# Mutating an antibody Fv against Dehalobacter pyruvate kinase

Target, pyruvate kinase from Dehalobacter (possibly a single domain): MNGVIDRFEGSVAVVEFDGNNRKNINLTDLPAGIKEGDIVVFNDGKWQLDQNQTARLKAEIDILARDVFE

Starting Fv (chains H: and L:, each numbered sequentially; target residues take no prefix): VH: QVQLVESGGGVVRPGRSLRLSCAASGFSFFGSIMNWVRQAPGKGLEWVAYINALFDSKYYRDSVKGRFTISRDDSKNTLYLQMNSLRTEDTAVYYCARFLDFFVIRRIGGKPSNVWGLGTTVTVSS VL: DIVMTQSPLSLSVTPGEPASISCRSSQSLVDSDGNNYLDWYLQKPGHSPQLLIYLGSKRASGVPDRFSGSGSGTEYTLKISRVEAEDVGVYYCMQTLQAPYTFGQGTKLEIK

Modelled complex:
Amino acid sequence: MNGVIDRFEGSVAVVEFDGNNRKNINLTDLPAGIKEGDIVVFNDGKWQLDQNQTARLKAEIDILARDVFE
Amino acid sequence: QVQLVESGGGVVRPGRSLRLSCAASGFSFFGSIMNWVRQAPGKGLEWVAYINALFDSKYYRDSVKGRFTISRDDSKNTLYLQMNSLRTEDTAVYYCARFLDFFVIRRIGGKPSNVWGLGTTVTVSS
Amino acid sequence: DIVMTQSPLSLSVTPGEPASISCRSSQSLVDSDGNNYLDWYLQKPGHSPQLLIYLGSKRASGVPDRFSGSGSGTEYTLKISRVEAEDVGVYYCMQTLQAPYTFGQGTKLEIK
Repeated sequence: MNGVIDRFEGSVAVVEFDGNNRKNINLTDLPAGIKEGDIVVFNDGKWQLDQNQTARLKAEIDILARDVFE
Repeated sequence: QVQLVESGGGVVRPGRSLRLSCAASGFSFFGSIMNWVRQAPGKGLEWVAYINALFDSKYYRDSVKGRFTISRDDSKNTLYLQMNSLRTEDTAVYYCARFLDFFVIRRIGGKPSNVWGLGTTVTVSS
Repeated sequence: DIVMTQSPLSLSVTPGEPASISCRSSQSLVDSDGNNYLDWYLQKPGHSPQLLIYLGSKRASGVPDRFSGSGSGTEYTLKISRVEAEDVGVYYCMQTLQAPYTFGQGTKLEIK
């Protein structure tokens, strides 16, 4: 199950899941050093950073940012 | 430039099938919510389906659920709408549209402009 | 499904005069991020829809400042401070808070 870190609100991260579903997840339940735009996956009872998908999303946002500013 | 071009519309009898294509250029689907929106002659806009490439999730309006299938082919950068068991009430211009999730809008740091194709016409009649 | 209701469904406006279109949703369009997931579109005759306003009040790229959006929760308004001939068409509000995405019925704007 994949989610993307949308923002932080106090002691929780607001995580977006499919279907525009957003949930608050306690920072203590997330990997250390988590940032906005990171993709997290729930495996074996733990949230883990998906580095490959995180890098892919960042790259696409960079491409879209060039288009918007033209 | 970002561009969407639909094709595959036509005139068919009720009960038949059509497959619509939407060729995208200037962006990849990852980070986009790709939509089909239709407009019957003289009527308003009606959302049909979307696919969110980030989560590989799909949603359909109730009236097409089980009959229509949205899909994408990332290697061809093409969105599809497979329309089975067509009915006369499916008669419309079908638009392909790229929307951005608010998460993406916030990070791109500018004003968005959603991208729409010019549409392809589907007529279902006896 | 979130039902979107526009009023009026038709407007006839003298050039240079203001216009106002209302949109009401059957439930709040505000998410936990504080944003209003409500867009406004214009469909000019013979054209695809074009985005005017996103997130309730923000102007899309290339949209003149005579267009403004306001409101929150379940009540939203699109205002045109001075209507011009090029503003003719059908205006739609649309919610993007949750699937299925839904449009209002449309408001046809004509010049007197």

All structures and binding changes here are computed predictions, unconfirmed by measurement.

## Design 1: L:D31Q

L:D31, in CDR-L1, forms a salt bridge with target R22. With glutamine there, predicted affinity is about the same, and the start remains the running best. L:Q31 rests against R22, suggesting that a neutral contact can stand in for the charge pair.

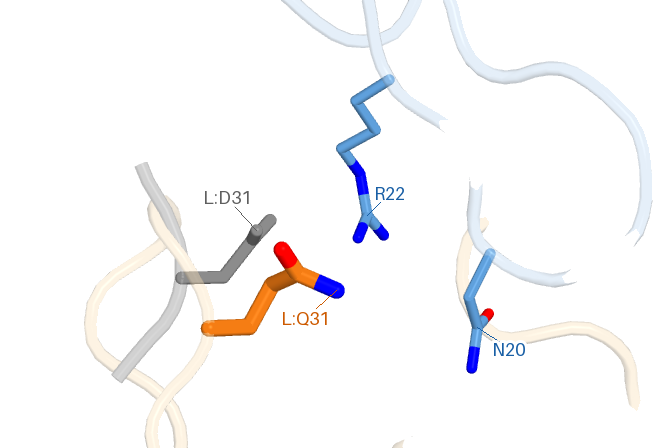
L:D31Q beside N20 and R22, with the old side chain gray, the new one orange and target residues blue. Here and below, any dashes link polar atoms that lie close in one sampled model; the text follows the consensus of the predictions, so the two can differ.

## Design 2: H:P112V

H:P112 sits in CDR-H3 without a steady target contact. Predicted affinity rises, and this design becomes the running best. The valine makes no steady contact either, but H:N52 now meets D18, while H:L100 and H:V104 reach the helical residues L64 and I61. Removing proline's backbone constraint may let the loop settle differently.

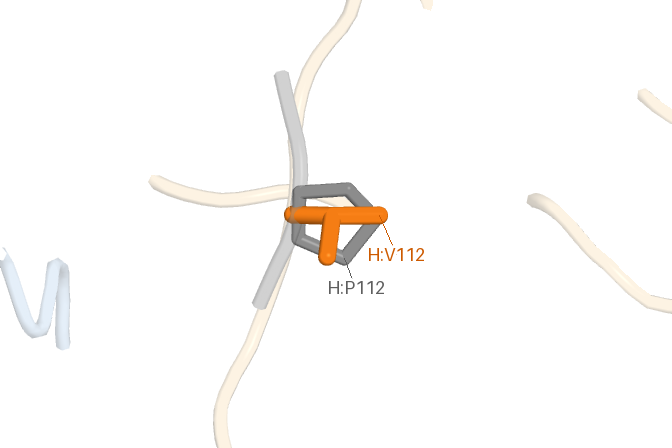
H:P112V, with the old binder laid onto the new pose and no target residue near enough to draw.

## Design 3: H:R107T

H:R107, in CDR-H3, forms a salt bridge with D6, hydrogen-bonds to its backbone and leans on I61. Threonine makes predicted affinity fall. It keeps the I61 contact but loses D6, probably because reaching and pairing with that carboxylate takes a long, positive side chain.

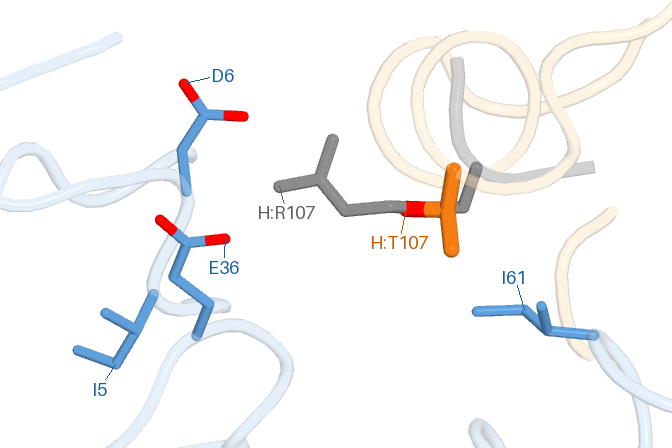
H:R107T with target I5, D6, E36 and I61.

## Design 4: H:Y50N

The CDR-H2 residue H:Y50 lies against D18 and hydrogen-bonds to it. Predicted affinity falls with this mutation. Asparagine makes no steady contact, and H:N52 also lets go of D18, although H:Y59 picks it up. The shorter side chain seems unable to fill the ring's place.

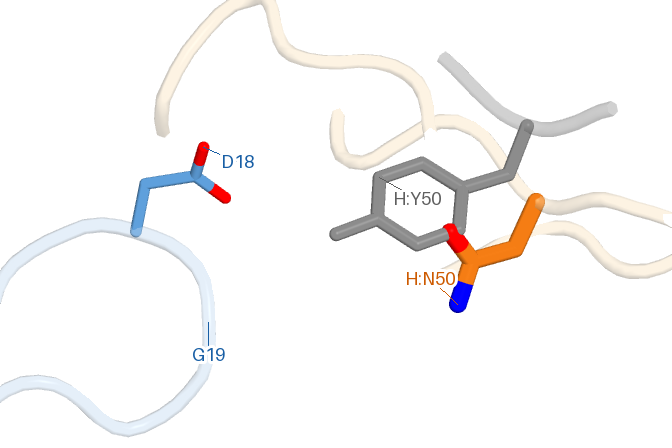
H:Y50N near target D18 and G19.

## Design 5: H:N52K+H:F102S

H:N52, in CDR-H2, touches and hydrogen-bonds to D18, while H:F102, in CDR-H3, only grazes E16, N20 and R22. For the pair, predicted affinity falls. Both new residues make only glancing contacts, and H:Y50 loses D18. Lysine may fit poorly here despite its complementary charge, but the two mutations' effects cannot be separated.

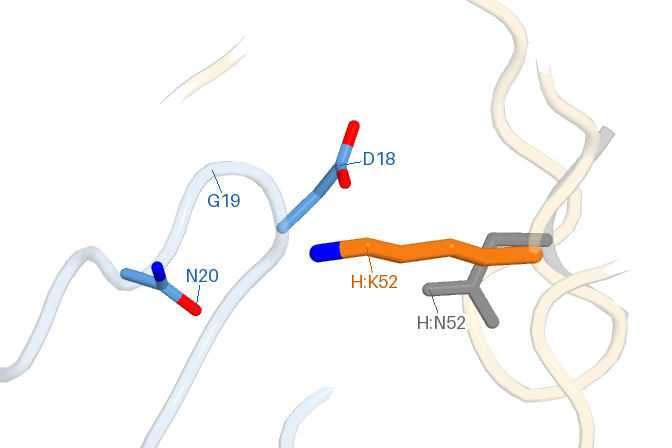
H:N52K with target D18, G19 and N20.

## Design 6: L:S61L

L:S61, in CDR-L2, has no lasting contact with the target. Predicted affinity holds level, so the running best keeps serine. Leucine does reach F69, but this extra hydrophobic contact apparently adds little.

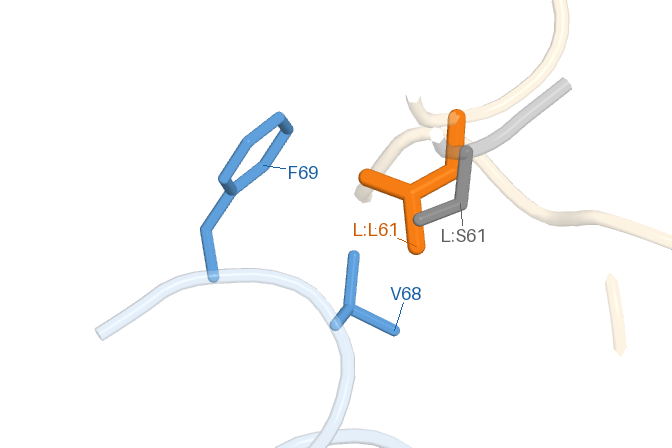
L:S61L beside target V68 and F69.

## Design 7: H:S57D

H:S57 is another CDR-H2 residue that touches and hydrogen-bonds to D18. Here predicted affinity falls sharply. The aspartate sits against D18, and the hydrogen bonds from H:Y50 and H:N52 disappear. Repulsion between neighboring carboxylates is the likely cause.

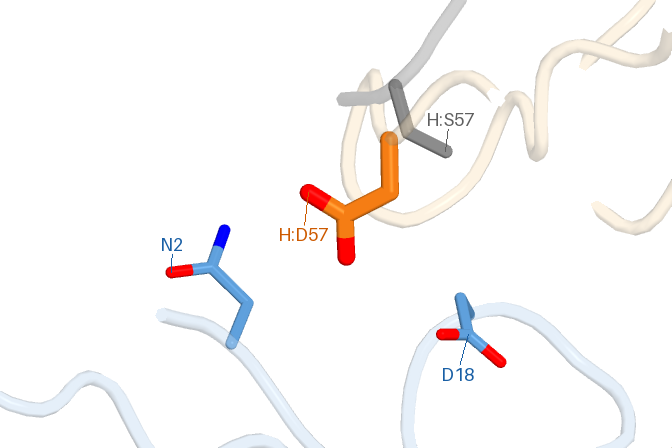
H:S57D with target N2 and D18.

## Design 8: H:V104L+H:R106Y

In CDR-H3, H:V104 contacts I61, and H:R106 forms salt bridges with D6 and E16 while lying near the like-charged R22. A large fall in predicted affinity follows. The complex cannot be modelled with confidence, so the new contacts are unknown. Losing the positive charge is a plausible cause, though the larger leucine may contribute.

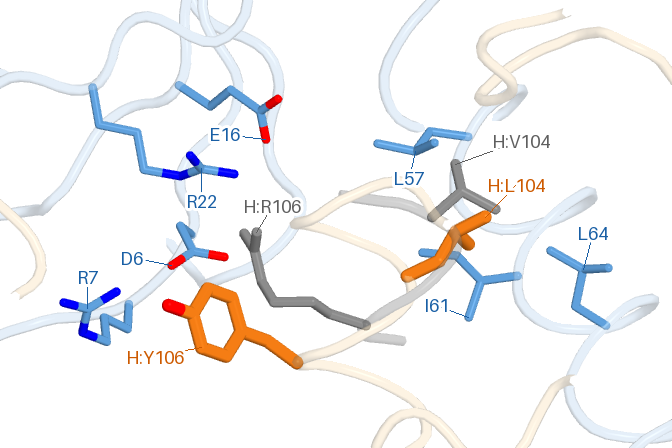
H:V104L+H:R106Y with target D6, R7, E16, R22, L57, I61 and L64.

## Design 9: H:F55M+H:F103N

H:F55, in CDR-H2, covers the strand residues G3, V4, E16, F17 and D18, and H:F103, in CDR-H3, nestles against V4, G37 and L57. Replacing both makes predicted affinity fall steeply. Methionine retains only F17 and D18, and asparagine only V4. Lost aromatic packing probably explains the result, although each ring's share is unclear.

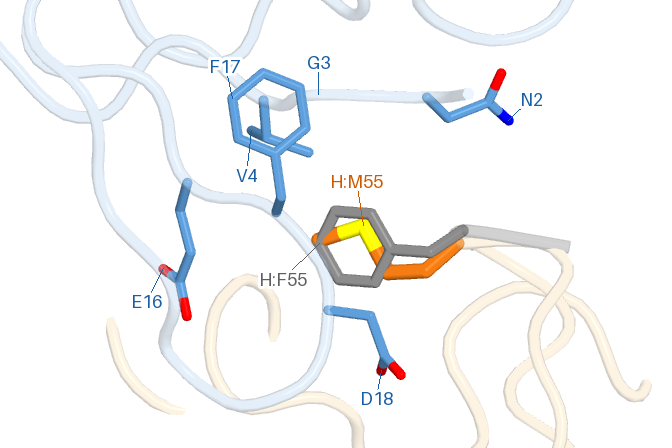
H:F55M against target N2, G3, V4, E16, F17 and D18.

## Design 10: H:V104A

H:V104 touches I61 on the target helix. With alanine, predicted affinity is essentially unchanged, and valine stays. The I61 contact vanishes, so it appears dispensable. H:Y50 and H:N52 also lose their hydrogen bonds to D18 as H:Y59 gains one, which suggests that those bonds alone do not explain the earlier falls in CDR-H2.

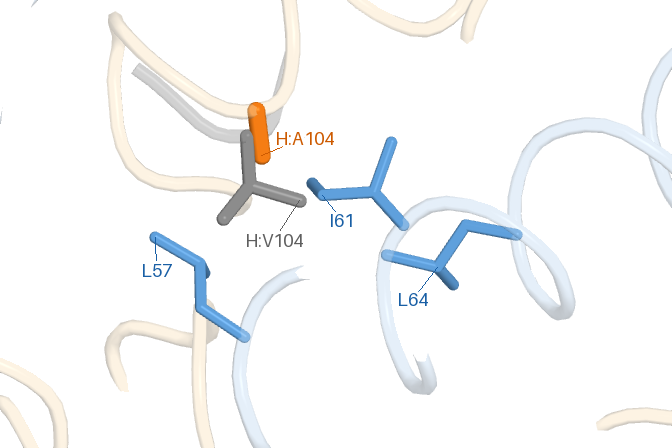
H:V104A near target L57, I61 and L64.

## Design 11: L:Y37F

L:Y37, in CDR-L1, rests on N20 and hydrogen-bonds to R22. Without the hydroxyl, predicted affinity rises, and L:Y37F joins H:P112V in the running best. The ring keeps N20 and gives up the R22 bond, while L:D33 gains a salt bridge with R7 but also nears the like-charged D6. The benefit may come indirectly, through this rearrangement.

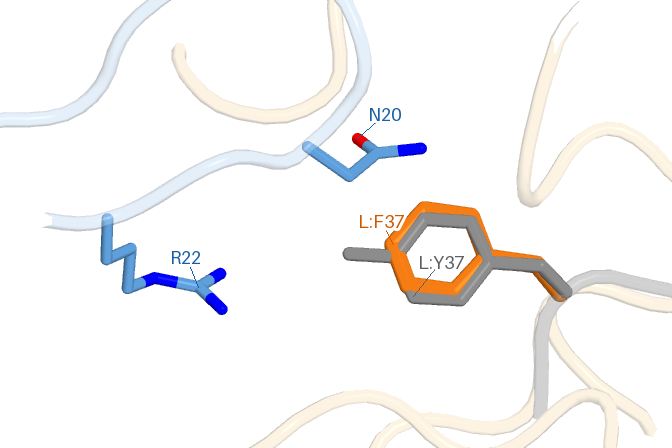
L:Y37F beside target N20 and R22.

## Design 12: H:Y59K+H:R106K

H:Y59, in CDR-H2, only brushes D18. H:R106 pairs with D6 and E16 but lies close to the positive R7 and R22. Predicted affinity rises, and both mutations enter the running best. H:K59 still just brushes D18, while H:K106 keeps the salt bridges and remains near R22 but clears R7. Reduced repulsion may help, as may added positive charge near D18, and neither mutation can take sole credit.

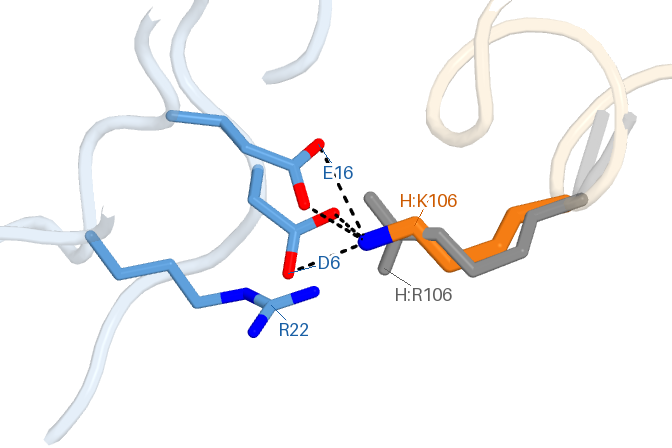
H:R106K with target D6, E16 and R22.

## Design 13: H:S28T+L:T96S

H:S28, in CDR-H1, makes faint contact with E60, and L:T96, in CDR-L3, hydrogen-bonds to N20 through its backbone. Predicted affinity stays level, and neither mutation is kept. H:T28 gains a hydrogen bond to E60 without evident benefit. L:S96 preserves the N20 bond, as expected for a main-chain interaction.

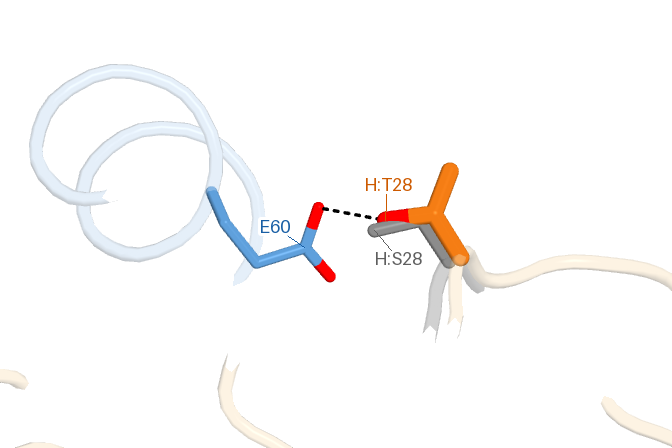
H:S28T next to target E60.

## Design 14: L:D31R

L:D31 still forms its salt bridge with R22. When the charge is reversed, predicted affinity falls. Arginine finds a salt bridge with E16 and a hydrogen bond to the N20 backbone, yet it also presses against R22. Since neutral glutamine is tolerated in design 1, repulsion or bulk is a likelier cause than the missing aspartate.

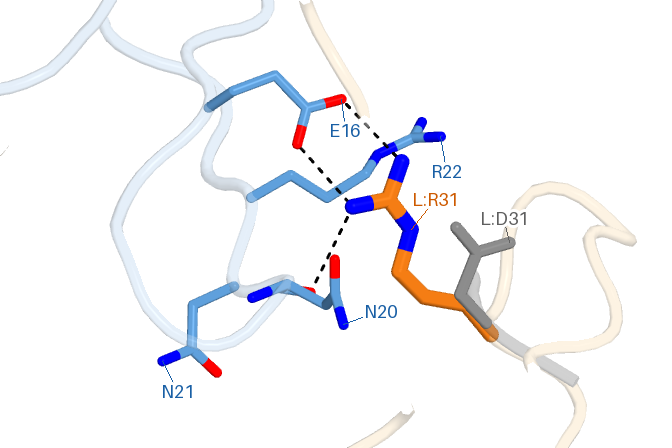
L:D31R among target E16, N20, N21 and R22.

## Design 15: H:F103M

H:F103 spans V4 and G37 on the strands and L57 and I61 on the helix. Methionine brings a fall in predicted affinity. It lies against V4, D6 and E16, leaving the helix, and H:K106 loses its salt bridge with E16. A rigid ring seems better suited to bridging these surfaces than a flexible chain.

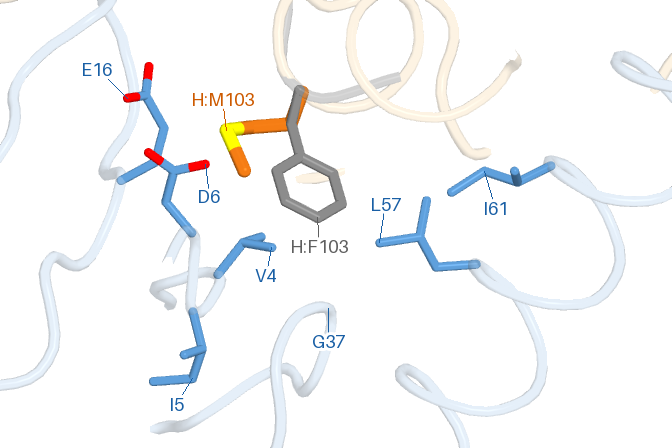
H:F103M with target V4, I5, D6, E16, G37, L57 and I61.

## Design 16: H:F30Q+H:F55W

H:F30, in CDR-H1, contacts I39, Q53, R56 and L57, while H:F55 covers N2 to V4 and E16 to D18. Predicted affinity falls for this combination. Tryptophan covers the same residues, but glutamine loses I39 and Q53, and H:Y50 and H:N52 release D18. Weaker packing at H:30, crowding at H:55 or both could be responsible.

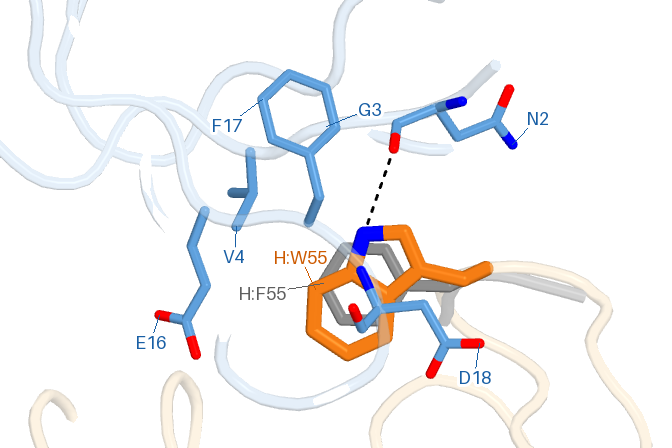
H:F55W against target N2, G3, V4, E16, F17 and D18.

## Design 17: H:K106R+L:S32D

H:K106 pairs with D6 and E16, and L:S32, in CDR-L1, skims R22. With both changed, predicted affinity falls. Arginine keeps D6, loses E16 and again approaches R7, while L:D32 makes no steady contact. This fits a preference for lysine at H:106, although a second mutation again clouds the comparison.

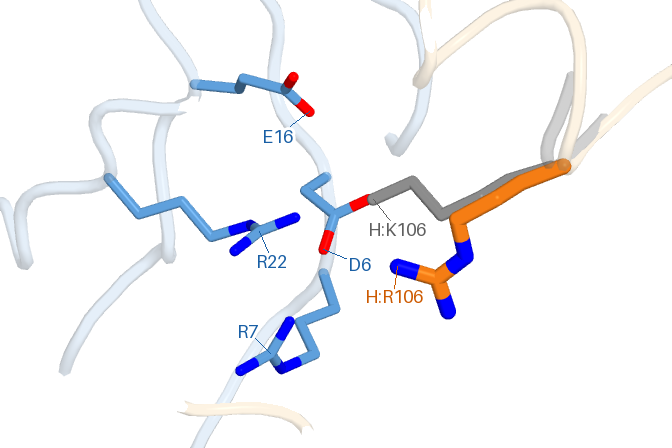
H:K106R with target D6, R7, E16 and R22.

## Design 18: H:R98L

H:R98, at the base of CDR-H3, has only marginal contact with L64. Predicted affinity falls on changing it to leucine. The new residue has no steady target contact, while H:F27 gains L64, V68 and F69. These contacts do not explain the fall; the arginine may help support the loop's shape.

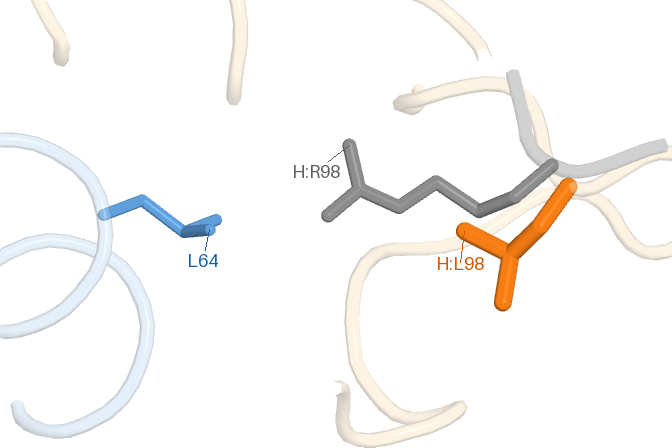
H:R98L near target L64.

## The final design

The overall best is design 12, which carries H:Y59K+H:R106K+H:P112V+L:Y37F. Its predicted affinity is far above that of the start, and its interface is modelled with confidence.

Final sequence: VH: QVQLVESGGGVVRPGRSLRLSCAASGFSFFGSIMNWVRQAPGKGLEWVAYINALFDSKKYRDSVKGRFTISRDDSKNTLYLQMNSLRTEDTAVYYCARFLDFFVIKRIGGKVSNVWGLGTTVTVSS VL: DIVMTQSPLSLSVTPGEPASISCRSSQSLVDSDGNNFLDWYLQKPGHSPQLLIYLGSKRASGVPDRFSGSGSGTEYTLKISRVEAEDVGVYYCMQTLQAPYTFGQGTKLEIK

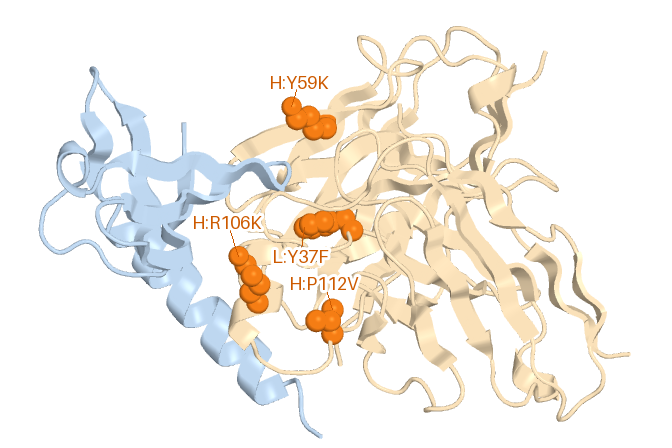
The whole final complex, with the target pale blue, the binder pale orange and side chains that differ from the start as orange spheres.

## What this target wants from a binder

The predictions favor aromatic packing across the target's strands and helix. Phenylalanine at H:103, linking V4 and G37 to L57 and I61, has the most direct support. Phenylalanine also appears favored at H:55 and H:30, though that evidence comes from paired mutations.

Around the acidic residues, they favor positive charges and hydrogen-bond donors: lysine at H:106 for D6 and E16, arginine at H:107 for D6, and H:Y50, H:S57 and probably H:N52 around D18. On the light chain, they favor phenylalanine at L:37 against N20, which the backbones of L:T96 and L:L97 also hold, and aspartate or glutamine at L:31 beside R22. Valine at H:112 and arginine at H:98 are preferred despite little or no direct contact.

The predictions argue against placing an acid beside D18 or an arginine at L:31, shortening H:Y50 or H:R107, and trading the central rings for flexible or polar side chains. Extra contacts with F69 or E60 bring no evident predicted gain.